Variants of a minibinder against a TonB C-terminal domain-containing protein

The target is a TonB C-terminal domain-containing protein from Xanthomonadaceae.

Target sequence: MPMQGQMPPPRYPSAALRRGDAGDVVVRVDVDAAGNPGGVTLVQRSGSRDLDRAAMEAVRHWRFHPAQRNGQPIAGSLDIPFEFKPAQ

Starting binder sequence: MSPELRRFLEDMKEMMEMYPGFLLPALEKLSEEELRRLKQEAEKKHEKIIRERKKKGGKKSKKRAKELSTPEGKLSFLASFFAQKIFAAAQAAQ

Here is the predicted structure of the unmutated complex.
């Protein structure tokens, strides 16, 4: 199915899980008119560098299409939230 | 469907074009009730993150809260929330 592997969620890093790190990360991805990711930046940090890196790494594996305006591809940006919750 | 929810749906459909193509049909299949529920959930998360940024109070933190609060920043956030929820639901069904 075309759904698999297109938006894999971030893996909870083992060290972060052992420490009980948790929080929300927001990552900005710039996608140019050709569909290429231009940059990946943190809009919101979780307080854990390991969680922040995991979210950025996940986004780098996601596949995007360029934004459209009247059927024409244009540059665009996405702000993508990730939630890391400790296991119970 | 209310005019507000229809406008939201149209905005979501535009943003979904940047995500894998299978998500758009799945978005279109949501009932009005499901769409309202998911929108409320997404807005709750967005508000929580904005509140957390404002509480930190630093210049950098306030700038990021403003960026997320613009109509474009909010729409992008909500669309990403929708995309991830729809994707997760599709994964669970398989």
């Amino acid at each position: 199915m075309p759904m698999q592997g297109q938006m894999p969620p971030p893996r909870y890093p083992s060290a972060a899980l052992r420490r009980g790190d948790a929080g929300d990360v927001v990552v900005r991805v710039d996608v140019d008119a050709a569909g290429n990711p231009g940059g990946v930046t943190l809009v919101q940090r979780s307080g854990s560098r390991d969680l922040d890196r995991a979210a950025m790494e996940a986004v780098r594996h996601w596949r995007f299409h360029p934004a459209q305006r009247n059927g024409q591809p244009i540059a665009g940006s996405l702000d993508i939230p990730f939630e890391f919750k400790p296991a119970q | 469907m209310s005019p507000e929810l229809r406008r939201f749906l149209e905005d979501m459909k535009e943003m979904m074009e940047m995500y894998p193509g299978f998500l758009l049909p799945a978005l279109e299949k949501l009932s009005e009730e499901e769409l309202r529920r998911l929108k409320q959930e997404a807005e709750k998360k967005h508000e929580k993150i904005i509140r957390e940024r404002k509480k930190k109070g630093g210049k950098k933190s306030k700038k990021r809260a403003k960026e997320l609060s613009t109509p474009e920043g909010k729409l992008s956030f909500l669309a990403s929330f929708f995309a991830q929820k729809i994707f997760a639901a599709a994964q669970a069904a398989q």

All structures and shifts in binding described here are computed, and none has been checked by experiment.

1. Q: Is the L23->Y variant a weaker or stronger partner for the target? A: Weaker, the prediction suggests. L23, in the binder's second helix, only grazes target M7. With the larger tyrosine there, the binder cannot be placed reliably on the target, so there are no new contacts to compare. The ring may crowd the binder's own packing. The starting sequence remains the working design.

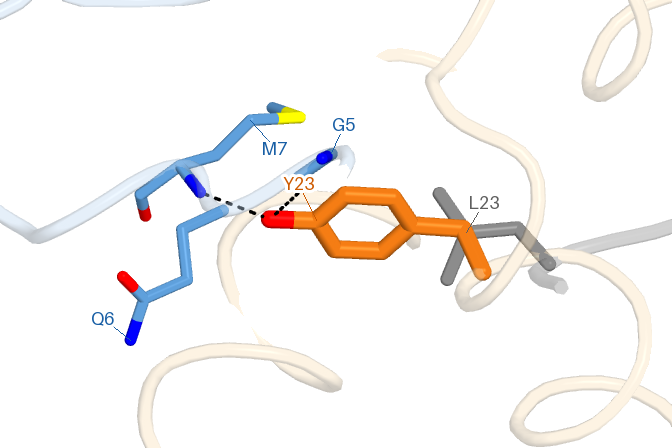
L23->Y near target G5, Q6 and M7, with the old side chain gray, the new one orange and target residues blue. The close-ups each come from a single predicted structure, whose polar contacts are dashed; the description keeps to bonds found in a majority of the models.

2. Q: What happens to affinity when M18->I is introduced into the binder? A: Predicted affinity falls. M18, in helix 1, rests against target V31, A67 and L78, and its backbone hydrogen-bonds to that of target H65. The variant yields no dependable model of the complex. Isoleucine is also nonpolar, but its shorter, branched shape probably fits this patch less well than flexible methionine.

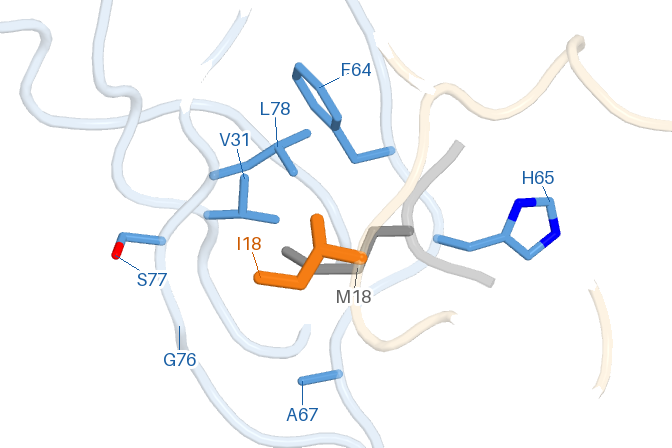
M18->I with target V31, H65, A67 and L78.

3. Q: Where does K45->R belong: stronger binder, weaker binder or no change? A: No real change is predicted, so lysine stays. From helix 3, either residue forms salt bridges with target D24 and E83. Arginine adds packing against E83, while binder R64 loses its hydrogen bond to the backbone of target L42. The shared positive charge seems to serve this acidic pair in either form.

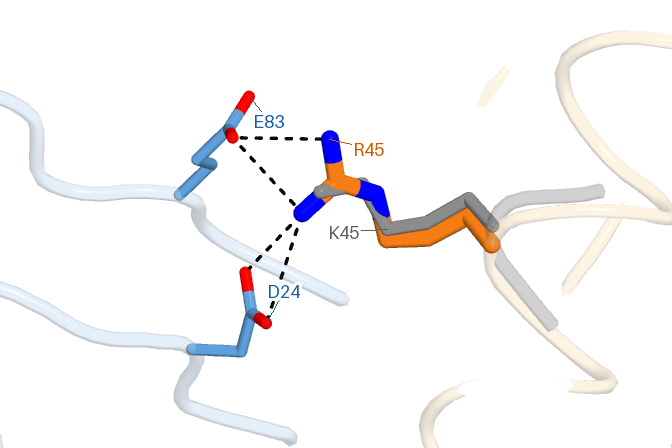
K45->R with target D24 and E83.

4. Q: Should I prioritize E14->L when choosing which binders to make? A: No, binding is expected to fall. E14, in helix 1, has no lasting contact with the target, and the leucine variant's placement is uncertain, so contacts do not explain the result. The glutamate may help support the binder's own fold.

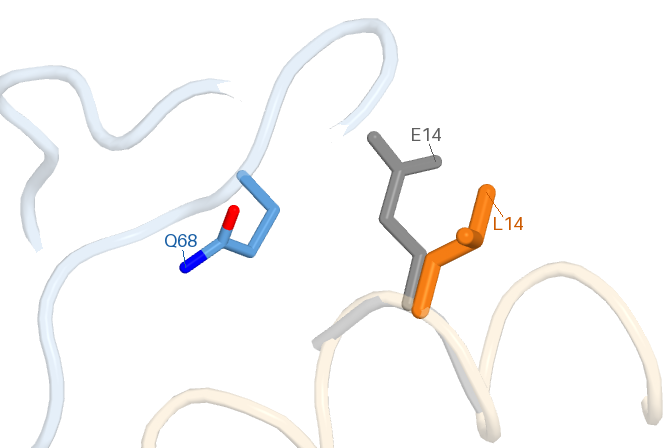
E14->L with target Q68.

5. Q: Does the I49->L variant enhance binding to the target? A: No, it reduces predicted binding. I49, in helix 3, lies against target D24, V26 and Q44, whereas leucine gives no trustworthy bound arrangement. The two side chains match in size and are both nonpolar, which suggests that the position of the branch matters here.

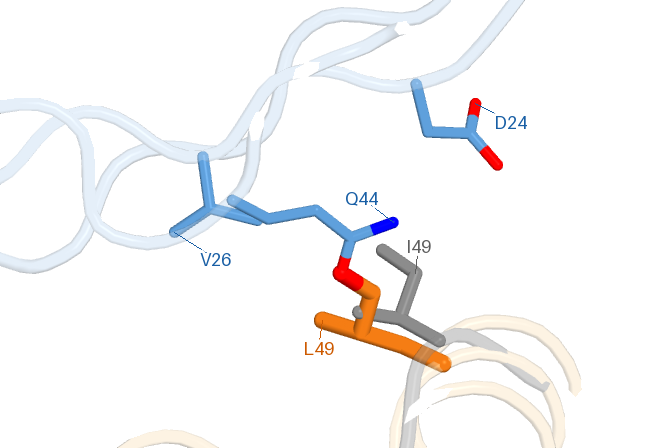
I49->L beside target D24, V26 and Q44.

6. Q: So if I introduce S80->F, does binding go down? A: No, in the model it holds about steady, and serine is kept. S80, in helix 5, hydrogen-bonds to the backbone of target D79 and touches I80. Phenylalanine gives up that bond and spreads across target M7, W62, L78 and I80. Elsewhere, gains include a backbone bond from binder F77 to target D79 and a salt bridge from binder K85 to target E83, but binder M18 and Y19 lose some packing. The gains and losses may cancel.

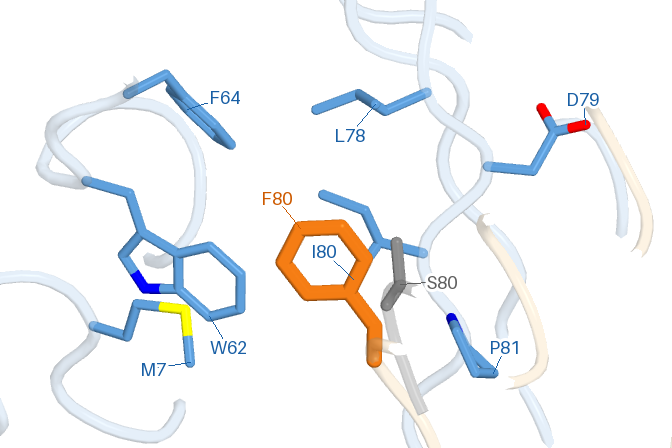
S80->F among target M7, W62, L78, D79 and I80.

7. Q: Does E52->R make the binder a weaker or stronger partner? A: Apparently neither, by prediction, and the change is set aside. E52, in helix 3, sits near the similarly negative target D24. Arginine removes that pairing but only brushes target D24 and Q44, and binder R64 loses its bond to the backbone of target L42. With no salt bridge formed, reversing the charge seems to offer little.

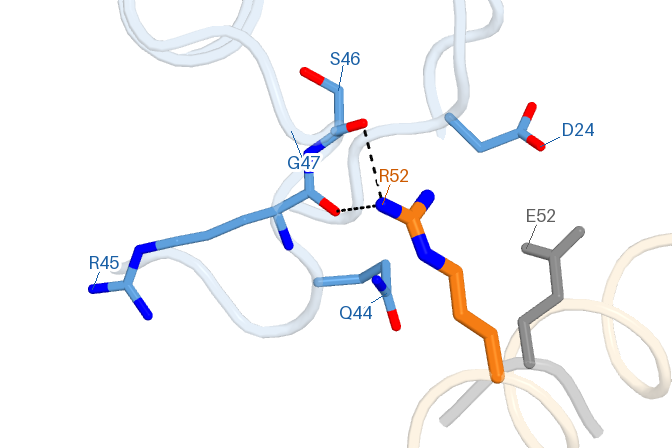
E52->R near target D24, Q44 and R45.

8. Q: What happens to affinity with F87->Y? A: Computed affinity rises, and this variant becomes the working design. F87, in helix 5, leans on target M3 and M7. Tyrosine keeps the M7 packing and adds hydrogen bonds to the target backbone at M3, G5, Q6 and M7. Its hydroxyl plausibly helps hold this stretch near the target's N-terminus, where backbone groups are available as partners.

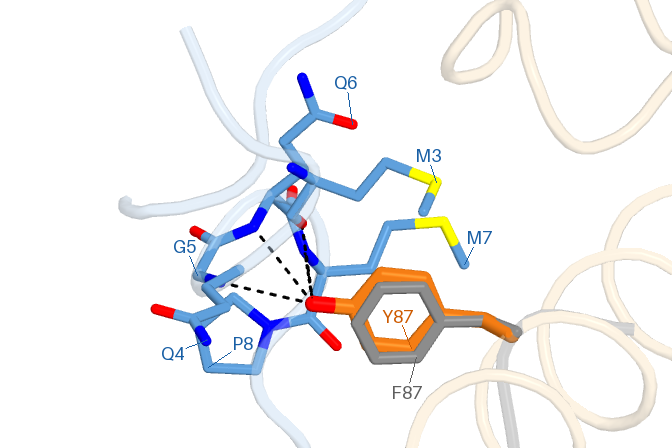
F87->Y alongside target M3 through P8.

9. Q: Is Y87->M best classed as a stronger binder, a weaker binder or no change? A: A far weaker binder, as modelled. Methionine could in principle pack against target M7, but it lacks both the rigid ring and the hydroxyl that let tyrosine reach from helix 5 to the target backbone. That explanation is tentative, since no reliable complex emerges for this variant.

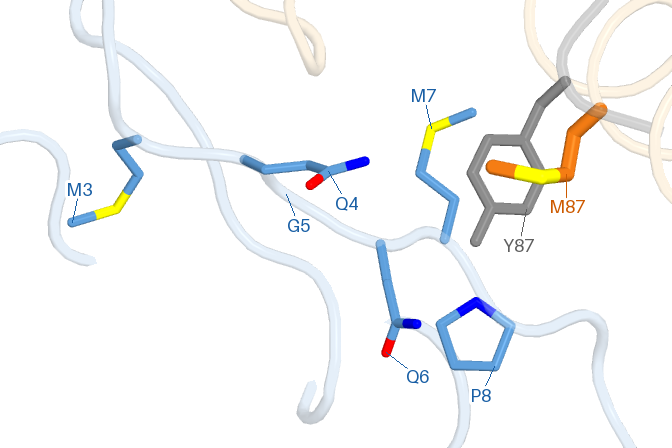
Y87->M alongside target M3 through P8.

10. Q: Does R53->L deserve priority among the binders to make? A: Yes, predicted binding rises sharply, and the change joins Y87 in the working design. R53, in helix 3, hydrogen-bonds to target Q44 and the backbone of V43, and also packs against Q44. Leucine keeps only the packing, while binder E52 takes up a hydrogen bond to Q44. These contacts hardly explain so large a gain. Leucine suits a helix and may lose less freedom than a long arginine when it settles against the target.

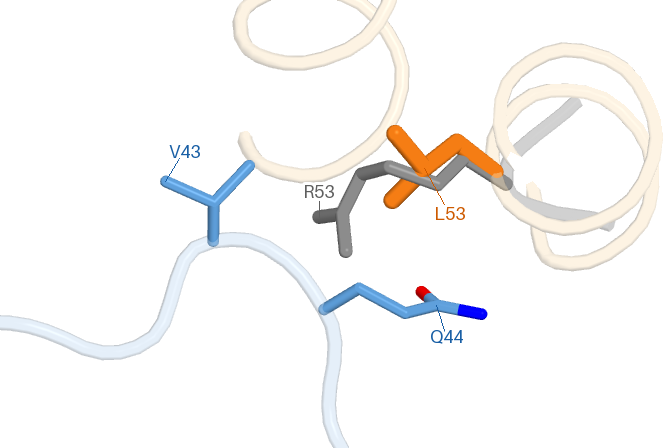
R53->L beside target V43 and Q44.

11. Q: Does Y19->V enhance binding? A: No, computed binding is reduced. Y19, in the loop after helix 1, touches target M7 and L78, while the smaller valine reaches only M7. Binder M15, M18 and A83 gain packing, but binder S80 and Y87 lose their bonds to the backbone of target D79 and M7, respectively. The large ring probably helps seat the binder across this nonpolar surface.

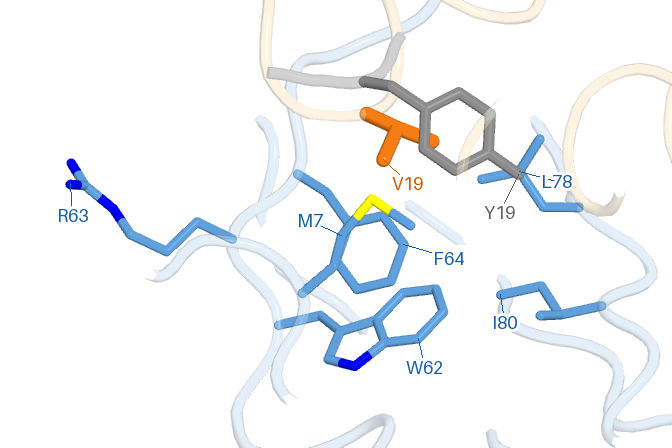
Y19->V with target M7, W62 and L78.

12. Q: If I introduce Y87->H, does binding go down? A: Yes, it is predicted to drop steeply. Histidine still meets target M7 from helix 5, but makes none of tyrosine's hydrogen bonds to the backbone of target M3, Q6 and M7. Packing elsewhere shows both gains and losses. Although histidine is aromatic and polar, it is probably too short to reach the same partners.

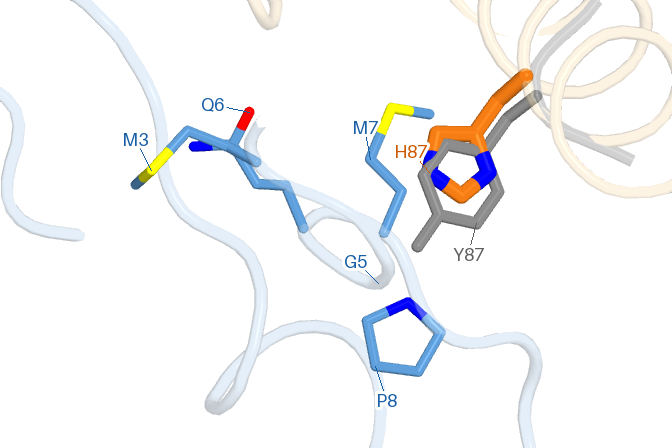
Y87->H near target M3, Q6 and M7.

13. Q: Is the Y87->D variant a weaker or stronger partner for the target? A: Much weaker, it appears from the model. Aspartate also keeps contact with target M7 while losing the bonds to the target backbone. It is short and normally charged, so it cannot donate hydrogen bonds to backbone carbonyls. New packing by binder M18, L23 and A83 evidently does not compensate.

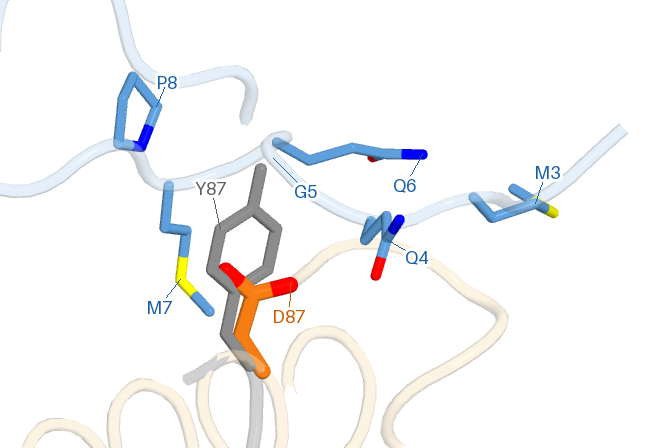
Y87->D alongside target M3 through P8.

14. Q: How does affinity respond when R64->K is introduced? A: It is expected to fall. R64, in helix 4, rests on target V43, close to the positive target R28. Lysine keeps the V43 contact, avoids the close like charge and hydrogen-bonds to the backbone of target L42. All this looks favorable, so the contacts leave the decline unexplained.

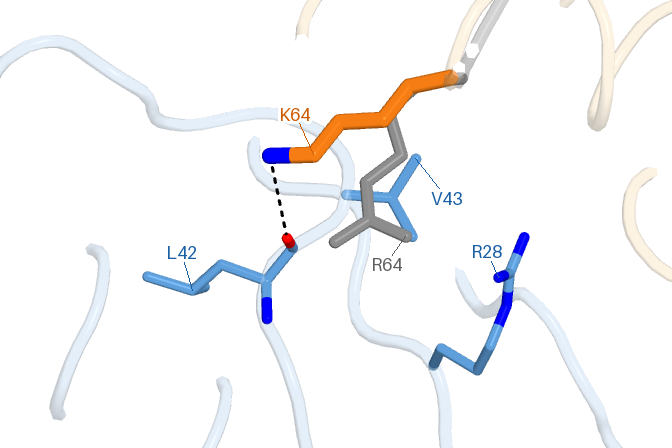
R64->K with target R28, L42 and V43.

15. Q: Which bin fits L68->K: stronger binder, weaker binder or no change? A: Weaker binder, by a wide predicted margin. L68, in helix 4, nestles against target V43 and D79. Lysine trades that packing for a salt bridge with D79, and binder K45 stops packing against target D24. A charge pair that competes with water is probably a poor substitute for close nonpolar contact on these strands.

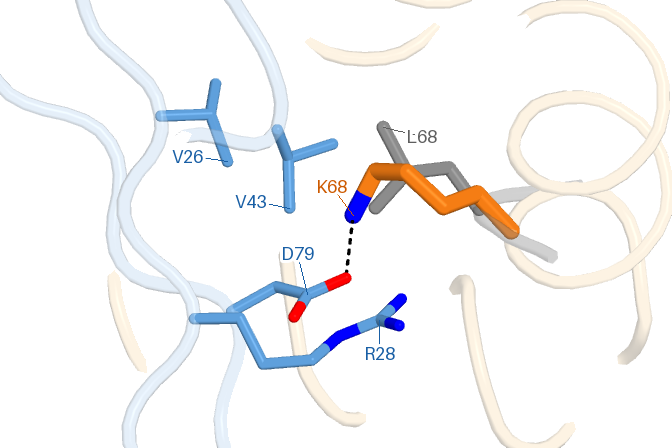
L68->K among target V26, R28, V43 and D79.

16. Q: Should I put E52->G ahead of other variants? A: There is no particular reason to, since modelled binding is about unchanged, and E52 stays. This helix 3 glutamate now hydrogen-bonds to target Q44 while remaining near the negative target D24. Glycine just skims Q44. Losing a bond and a repulsion together may balance out, though the similar result with arginine suggests a tolerant position.

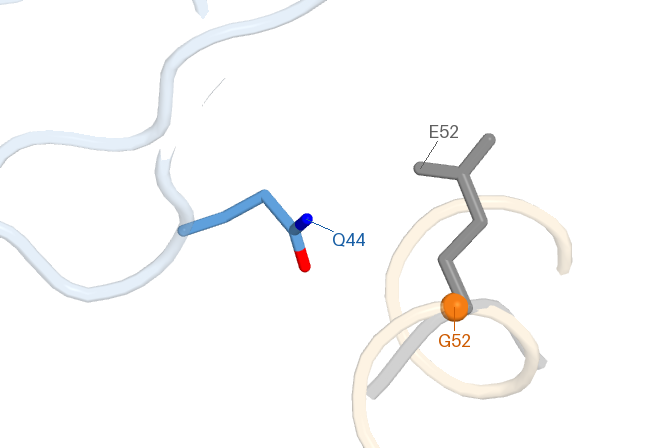
E52->G beside target Q44.

17. Q: Does the Y87->Q variant improve binding to the target? A: No, it greatly reduces predicted binding. From helix 5, glutamine keeps both the packing against target M7 and a hydrogen bond to its backbone, but loses the bonds to target M3 and Q6. A flexible polar chain seems unable to match a hydroxyl held at the end of a rigid ring.

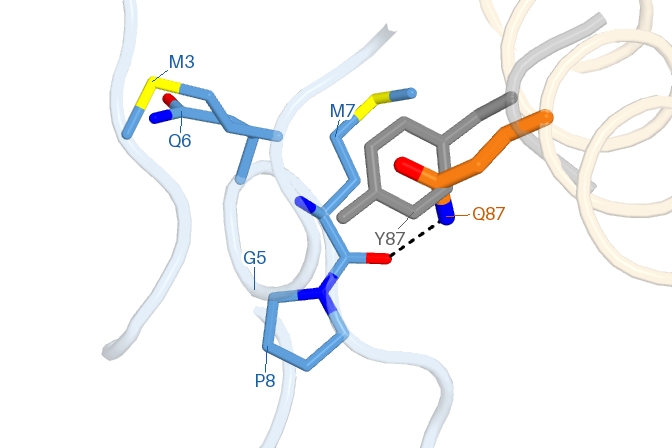
Y87->Q near target M3, Q6 and M7.

18. Q: So with E17->S, does binding go down? A: No, it is computed to go up, and the change is carried into the working design. At this helix 1 position, glutamate and serine alike make only glancing contact with target H65. The differences lie nearby, where binder M15, M18 and Y19 gain packing against target L78, G76 and W62, respectively. The smaller, uncharged residue may let its neighbors settle closer.

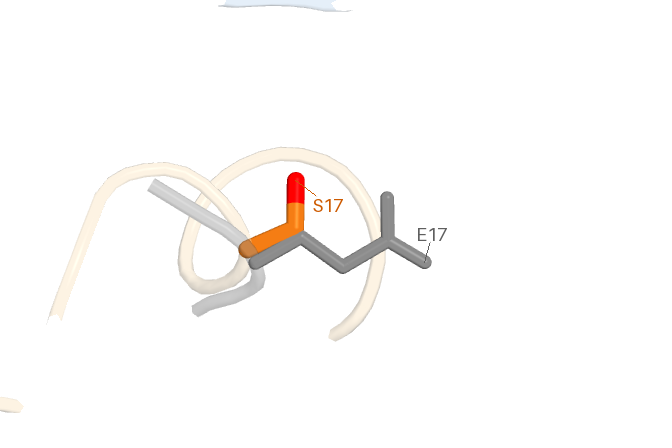
E17->S, with no target residue near enough to be drawn.

19. Q: Is P20->F a weaker or stronger partner for the target? A: Weaker, according to the prediction. P20, in the loop after helix 1, touches target Q6 and M7, whereas phenylalanine reaches target M7, F64 and L78. The adjoining segment shifts: binder Y19 takes over M18's contact with target V31 and its backbone bond to H65, binder M18 bonds to target A67, and binder M15 leaves target L78. Compact, rigid proline probably holds the loop in a more favorable register.

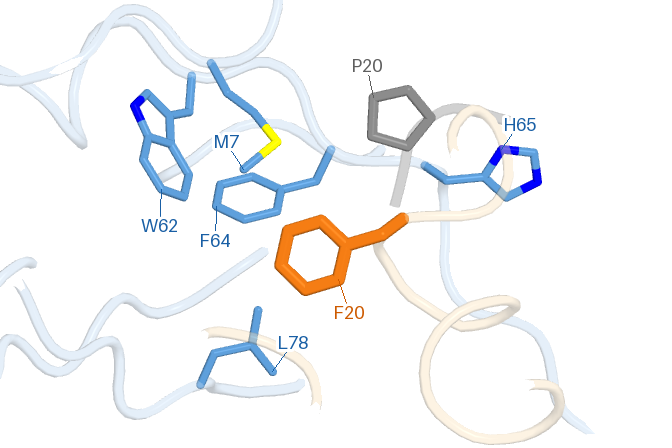
P20->F, with the old binder laid onto the new pose, near target M7, F64, H65 and L78.

The best design overall is F87->Y + R53->L + E17->S. It is predicted to bind far better than the start, and its interface is modelled with confidence.

Final binder sequence: MSPELRRFLEDMKEMMSMYPGFLLPALEKLSEEELRRLKQEAEKKHEKIIRELKKKGGKKSKKRAKELSTPEGKLSFLASFFAQKIYAAAQAAQ

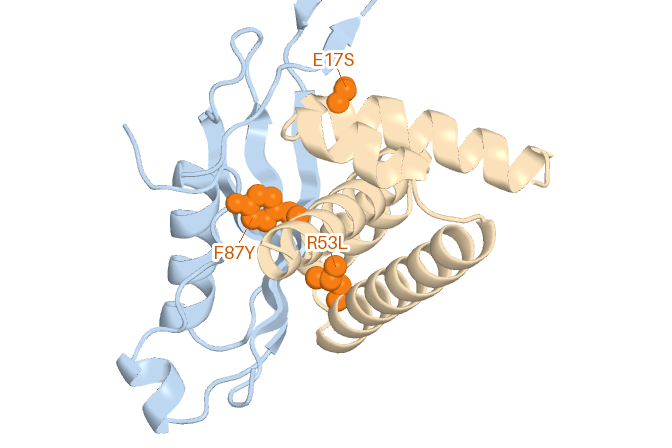
The whole final complex, with the target pale blue, the binder pale orange and side chains that differ from the start as orange spheres.

What does this target want from a binder? The predictions favor tyrosine at binder position 87, where it packs against target M7 and hydrogen-bonds to the nearby backbone. Phenylalanine does less well, and methionine, histidine, aspartate and glutamine do far worse. Along the same helix, binder S76, S80 and Q84 bond to the target backbone at D79 and P81, although position 80 also accepts phenylalanine.

The predictions also favor nonpolar side chains of particular shapes: binder I49 against target V26 and Q44, binder L53 against target Q44, and binder L68 against target V43 and D79. Binder M18, Y19 and P20 supply a flexible chain, a large ring and a rigid turn for the surface around target M7, V31 and L78, and serine is preferred to glutamate beside them at 17. A positive residue at binder position 45, either lysine or arginine, suits target D24 and E83, while binder position 52 tolerates very different side chains.

The modelled results argue against trading the packing at binder position 68 for a salt bridge, shrinking the ring at 19, or adding aromatic bulk at 20 or 23. They also call for caution with changes that look harmless, since M18->I, I49->L and R64->K all lower predicted binding, as does E14->L at a position with no steady target contact.